# Mutating a nanobody against 7,8-dihydroneopterin aldolase

Target, the Sulfurivirga aldolase: MQAQTPMDRIFIEQLEVKCIIGILPWEKQVPQPLRFDIELLLPLRAAGEENDLSKTVDYAEVAQRIESLLSTPHELIETVAEKVCHALLSTYPAVQQVHLRVHKPAAVQAARSVGVEIWRGR

Starting nanobody: QVQLQESGGGLVQAGGSLTLSCAVSGLTSGALVNGWFRQAPGKEREFVAAIYRSGDGKYYTDSVKGRFTISRDNAKNTVFLQMNSLKPEDTAVYYCAAVTFDSGSYTSSHTSKEYWGQGTQVTVSS

The site on the target comprised a helical turn and its flanks (Leu24 to Pro31), strand residues including Glu16, Lys18, Pro33 and Arg35, and a loop from Pro105 to Arg112. All structures and binding outcomes here were computed, and none was measured in an assay. Numbering is sequential along each chain and follows no antibody scheme. Every mutation was made in the nanobody, and each candidate was compared with the best design so far, called the reference.

Candidate 1. Val99→Asp + Phe101→Ser changed two CDR3 residues that rested on target Trp26 and Leu24, respectively. Predicted affinity was lower, and the starting design remained the reference. No reliable binding mode emerged. Small polar side chains probably made poor partners for these two hydrophobic residues.

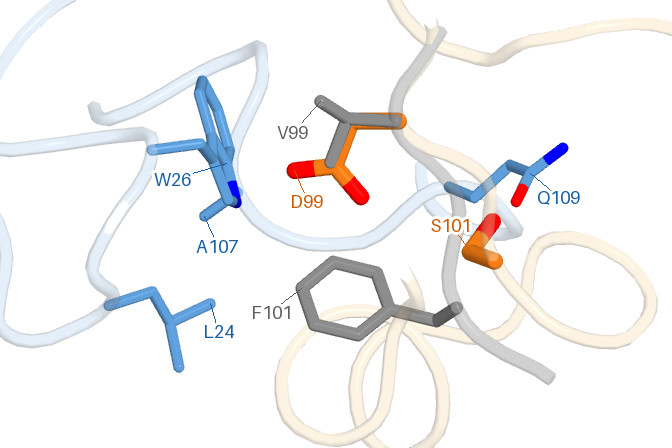
Val99→Asp + Phe101→Ser overlaid on the reference pose near target Leu24 and Trp26, with old side chains gray, new ones orange and target residues blue. Dashes in these pictures mark polar contacts in a single prediction; the discussion ignores those that don't recur across predictions.

Candidate 2. Ser29→His + Asp56→Ile + Val99→Phe replaced a serine grazing target Gln109, an aspartate paired with target Arg35, and the valine on target Trp26. Predicted affinity was much higher, and this became the reference. Ile56 packed against target Pro33 and Ala106 and hydrogen-bonded to Arg35 through its own backbone. Phe99 touched target Trp26 and Val30, while His29 stayed peripheral. The added nonpolar contact plausibly outweighed the lost salt bridge, although no mutation was tested alone.

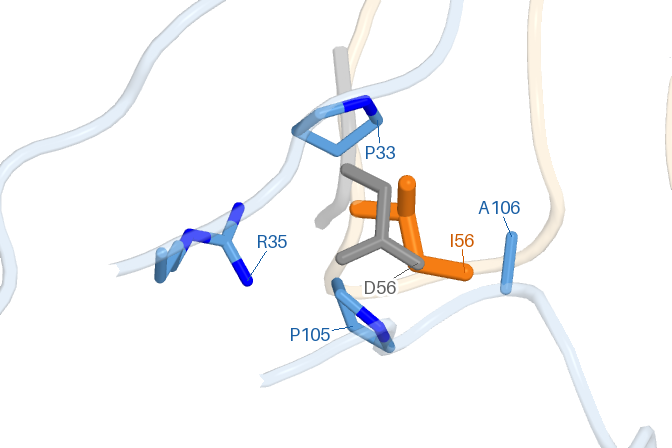
Asp56→Ile beside target Pro33, Arg35, Pro105 and Ala106.

Candidate 3. In Val33→Pro + Tyr59→Arg + Ser108→Gly, the valine had lain on target Trp26, and the serine had no lasting contact. The tyrosine had hydrogen-bonded to target Glu16 and packed on Lys18 and Pro33. The set was predicted to be very harmful, and the complex could not be modelled with confidence. Proline may have distorted the binder's backbone, and arginine may have been repelled by target Lys18.

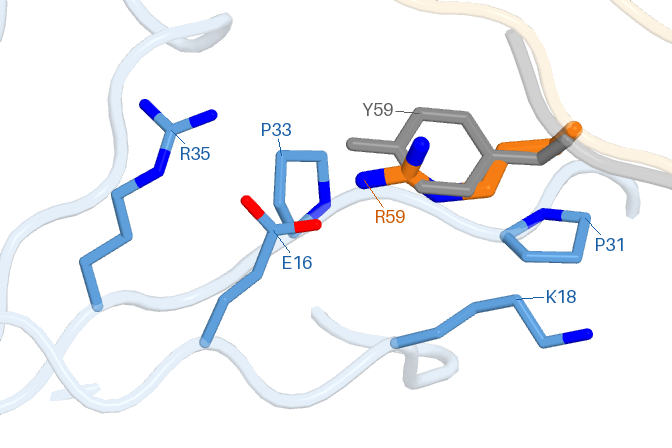
Tyr59→Arg overlaid on the reference pose near target Glu16, Lys18 and Pro33.

Candidate 4. Gly55→Leu + Ile56→Gly altered a CDR2 glycine at the edge of target Arg35 and the isoleucine lying on target Pro33 and Ala106. Predicted affinity fell sharply, with no dependable pose. Glycine at 56 offered no side chain for packing, and leucine at 55 may have strained the loop.

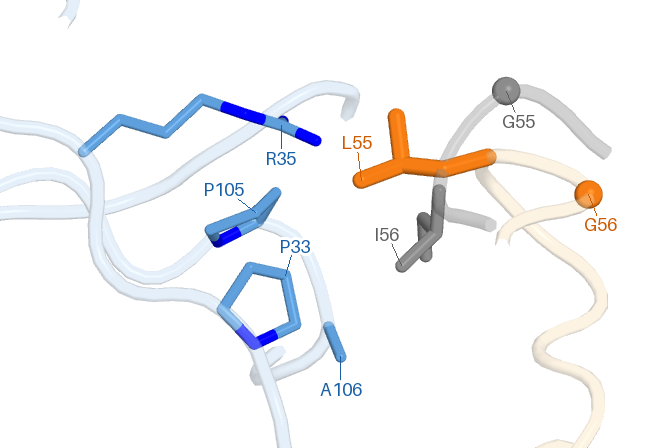
Gly55→Leu + Ile56→Gly overlaid on the reference pose near target Pro33, Arg35 and Ala106.

Candidate 5. Ile56→Leu + Thr100→Asn changed the same isoleucine and a threonine with no persistent target contact. The pair was predicted to be harmless but no improvement, so the reference stood. Leu56 packed on target Pro105 and Ala106, Asn100 brushed target Gln109, and binder Tyr59 lost its bond to target Glu16. Position 56 apparently accepted either branched hydrophobic shape.

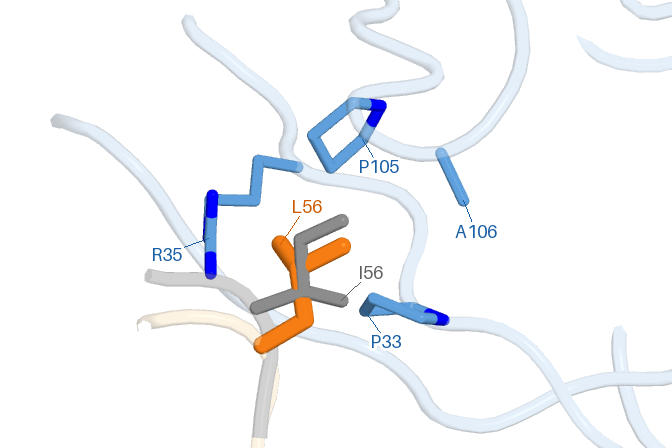
Ile56→Leu among target Pro33, Arg35, Pro105 and Ala106.

Candidate 6. Tyr52→Val + Tyr59→Phe replaced two CDR2 tyrosines. The first had touched target Trp26, Val30, Pro31, Gln32 and Ala106 and bonded to the Pro31 backbone; the second had met target Glu16, Lys18 and Pro33. Predicted affinity was much lower, and the binder found no convincing placement. Valine was probably too short to span the first patch, while phenylalanine lacked the hydroxyl that had reached target Glu16.

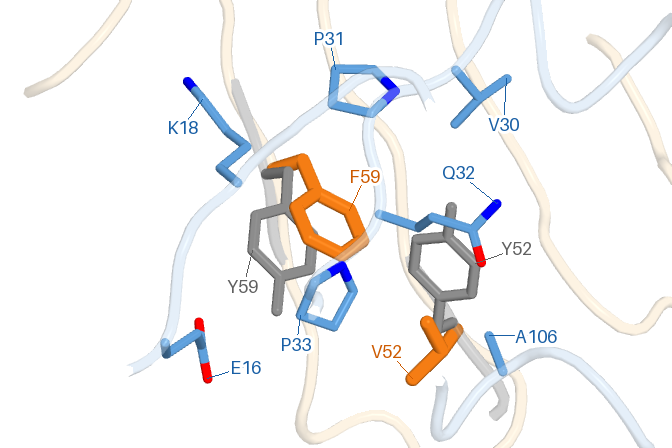
Tyr52→Val + Tyr59→Phe overlaid on the reference pose near target Glu16, Lys18, Val30, Pro31 and Ala106.

Candidate 7. Phe99→Val + Phe101→Tyr changed one ring on target Trp26 and Val30 and another that now lay on target Gln109. The pair was predicted to be helpful and was carried forward. Tyr101 packed along target Leu24, Ala107, Val108 and Gln109, and its backbone bonded to Gln109, as did that of binder Gly30. The restored Val99 still touched target Trp26. A closer fit to the target's loop was the likely benefit, and a ring at 99 appeared dispensable.

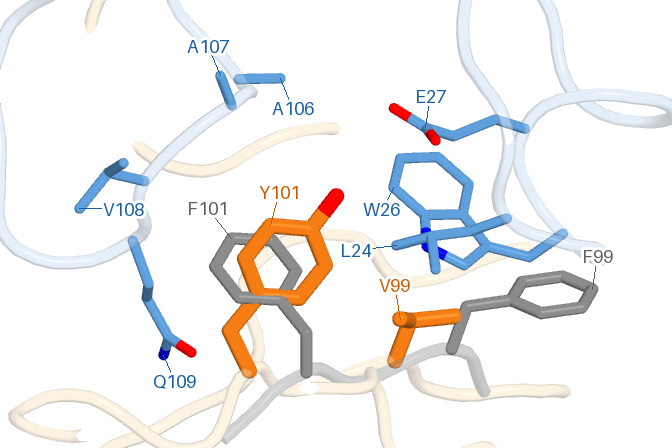
Phe99→Val + Phe101→Tyr with target Leu24, Trp26 and Ala107 to Gln109.

Candidate 8. Arg53→Ser + Tyr59→Glu + Ser112→Ile removed an arginine bonded to the backbone of target Pro105, Gln109, Ala111 and Arg112. It also replaced the tyrosine on target Glu16, Lys18 and Pro33 and a serine skimming target Leu24 and Trp26. Predicted affinity was lower. Glu59 formed a salt bridge with target Lys18, but Ser53 held no steady contact, Ile112 remained marginal, and binder Tyr101 lost part of its grip. One new ion pair seemingly could not repay the arginine's hydrogen bonds.

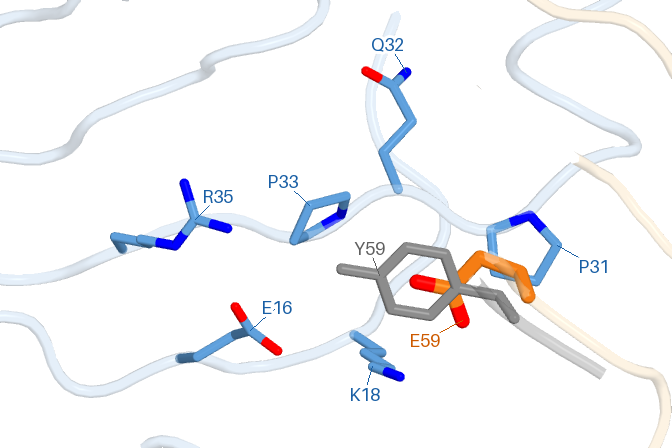
Tyr59→Glu near target Glu16, Lys18, Pro31 and Pro33.

Candidate 9. Val33→Trp + Tyr52→Phe enlarged the valine on target Trp26 and removed the hydroxyl from the ring that met target Trp26, Pro31, Gln32 and Ala106. Predicted affinity was higher, making this the reference. Both new rings packed on target Trp26 and Val30, and Phe52 kept Gln32 and Ala106. Binder Thr100 gained a hydrogen bond to target Gln109. Fuller aromatic cover of the hydrophobic patch probably compensated for the lost bond to the target's Pro31 backbone.

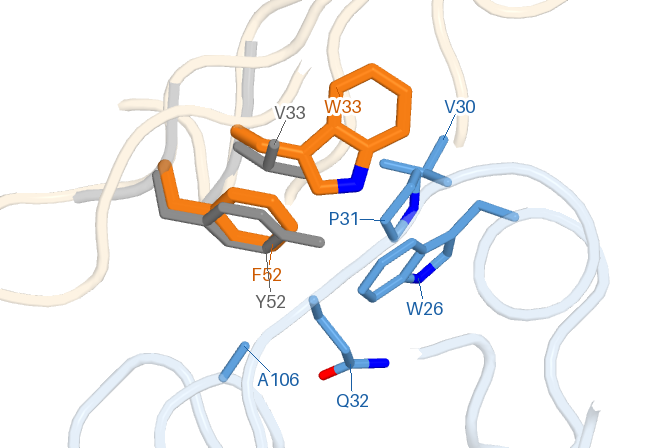
Val33→Trp + Tyr52→Phe beside target Trp26, Val30, Gln32 and Ala106.

Candidate 10. Tyr59→Asn + Tyr101→Phe + Ser112→Thr changed the tyrosine on target Glu16, Lys18 and Pro33, the tyrosine on target Val108 and Gln109, and the serine near target Leu24 and Trp26. The combination was predicted to be very harmful. Asn59 bonded to target Lys18 and the Pro31 backbone, and Thr112 reached target Trp26, but Phe101 scarcely met target Gln109. Binder Gly55 and Asp62 also lost their links to target Arg35 and Lys18, respectively. Losses at both ends of the site probably exceeded the gains.

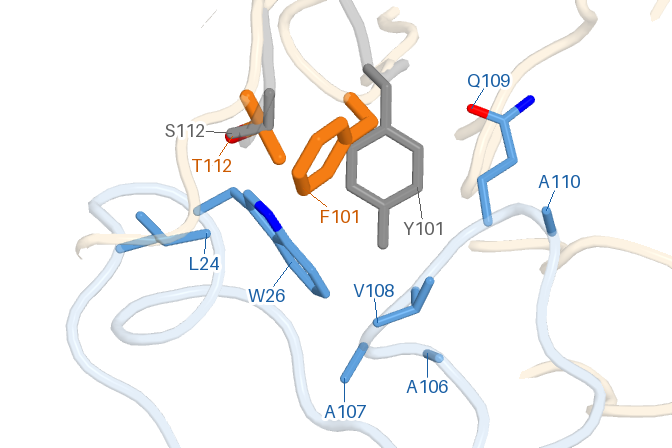
Tyr101→Phe + Ser112→Thr near target Leu24, Trp26, Val108 and Gln109.

Candidate 11. Leu32→Asp + Trp33→Thr + Phe52→Met replaced three residues clustered on target Trp26, which between them also covered Val30, Gln32, Ala106 and Gln109. Predicted affinity dropped steeply, and no trustworthy complex was obtained. Removing two rings and placing a charge beside the target's tryptophan likely dismantled the hydrophobic core.

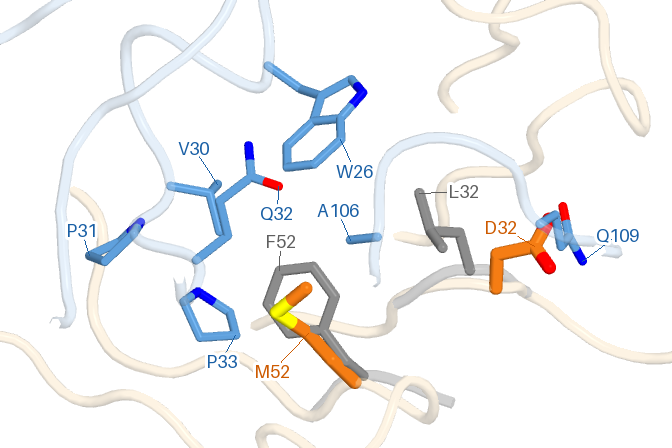
Leu32→Asp + Phe52→Met overlaid on the reference pose near target Trp26, Val30, Ala106 and Gln109.

Candidate 12. Ala31→Met + Val99→Ile + Ser112→Arg enlarged an alanine grazing target Gln109, the valine on target Trp26, and the serine near target Leu24 and Trp26. Predicted affinity was far lower. Ile99 kept target Trp26, Arg112 bonded to the target's Ala107 backbone, and Met31 made no stable contact. Binder Gly30, Leu32 and Arg53 each lost an interaction with target Gln109. That may account for the decline, though the contacts did not reveal which mutation caused it.

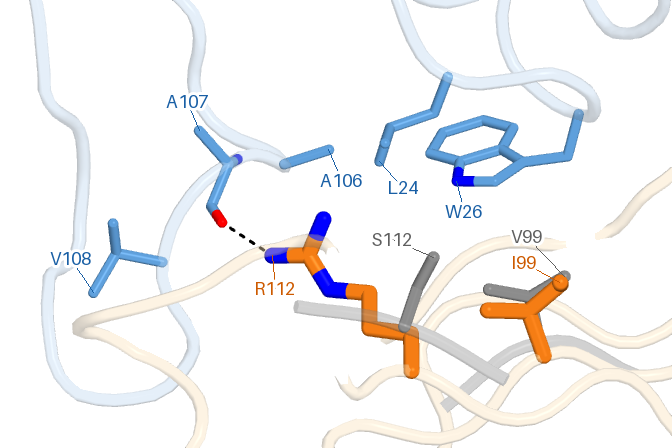
Val99→Ile + Ser112→Arg near target Leu24, Trp26 and Ala107.

Candidate 13. Arg53→Gly + Ile56→Gly + Thr111→Asn changed the arginine bonded to the target's loop backbone, the isoleucine on target Pro33, Pro105 and Ala106, and a threonine just reaching target Leu24. The set was predicted to be severely harmful, leaving the pose uncertain. Two glycines presumably deprived CDR2 of both anchors and made it more flexible.

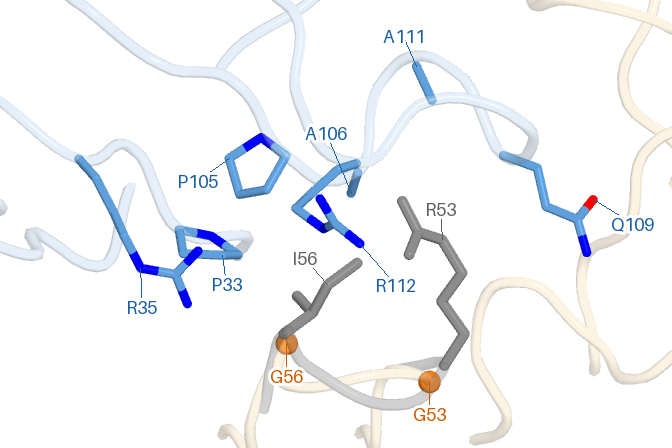
Arg53→Gly + Ile56→Gly near target Pro33, Pro105, Ala106, Gln109 and Ala111.

Candidate 14. Gly30→Ser + Phe52→Pro altered a glycine whose backbone bonded to target Gln109 and the ring on target Trp26, Val30, Gln32 and Ala106. Predicted affinity was much lower, with no credible docking. Proline was the likelier cause, since it removed the ring and constrained the CDR2 backbone.

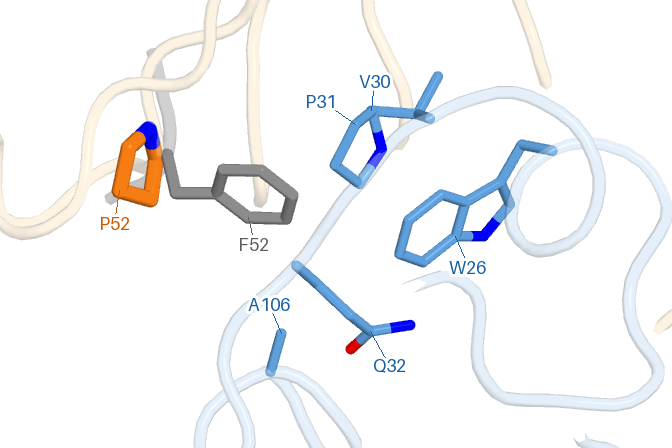
Phe52→Pro overlaid on the reference pose among target Trp26, Val30, Gln32 and Ala106.

Candidate 15. Gly30→Lys + Ala31→Phe enlarged that same glycine and the alanine at the fringe of target Gln109. Predicted affinity was essentially unchanged, and the reference was kept. Lys30 retained the backbone bond, and Phe31 only brushed target Gln109. Binder Tyr106 gained contact with target Val108, while binder Leu32 lost target Gln109. A bond made by the main chain evidently left room for a different side chain.

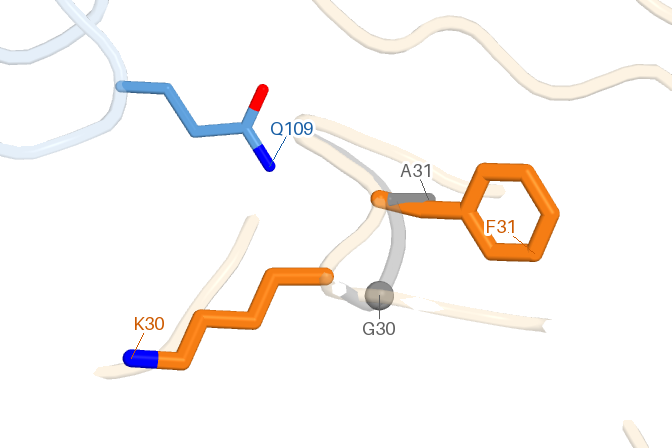
Gly30→Lys + Ala31→Phe beside target Gln109.

Candidate 9 was the best design overall, carrying Ser29→His + Val33→Trp + Tyr52→Phe + Asp56→Ile + Phe101→Tyr. Its predicted affinity was much higher than that of the starting nanobody, and its interface was modelled with moderate confidence.

Final sequence: QVQLQESGGGLVQAGGSLTLSCAVSGLTHGALWNGWFRQAPGKEREFVAAIFRSGIGKYYTDSVKGRFTISRDNAKNTVFLQMNSLKPEDTAVYYCAAVTYDSGSYTSSHTSKEYWGQGTQVTVSS

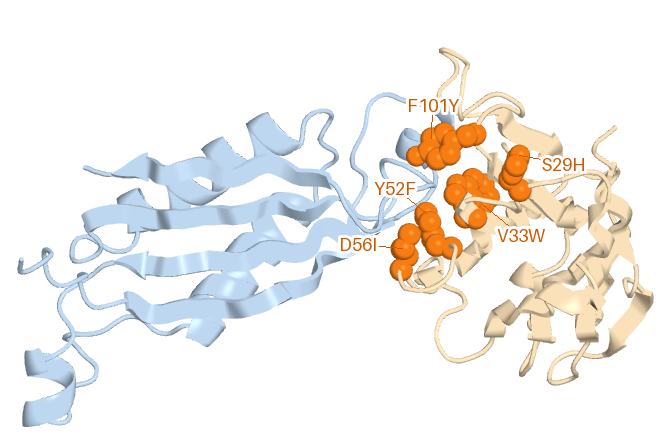
The final complex, with the target pale blue, the binder pale orange and side chains that differ from the start as orange spheres.

For this target, the predictions favored a hydrophobic core over target Trp26 and Val30, built from aromatic rings at binder positions 33 and 52 with Leu32 and Val99 alongside. Framework Phe37 and Phe47 added cover on target Val30. At binder position 56, they favored isoleucine or leucine against target Ala106 and the nearby prolines. The target's loop around Gln109 was best served by binder Arg53 bonding to its backbone and binder Tyr101 lying along it. Binder Tyr59 suited target Glu16, Lys18 and Pro33, and every candidate that replaced it fared worse, though always with other mutations present.

The predictions disfavored glycine at binder positions 53 and 56, proline at 33 and 52, nonaromatic residues at 52, and aspartate facing target Trp26. Binder positions 29 to 31 appeared more permissive. Because mutations were always made in groups, these preferences remain inferences about the individual positions.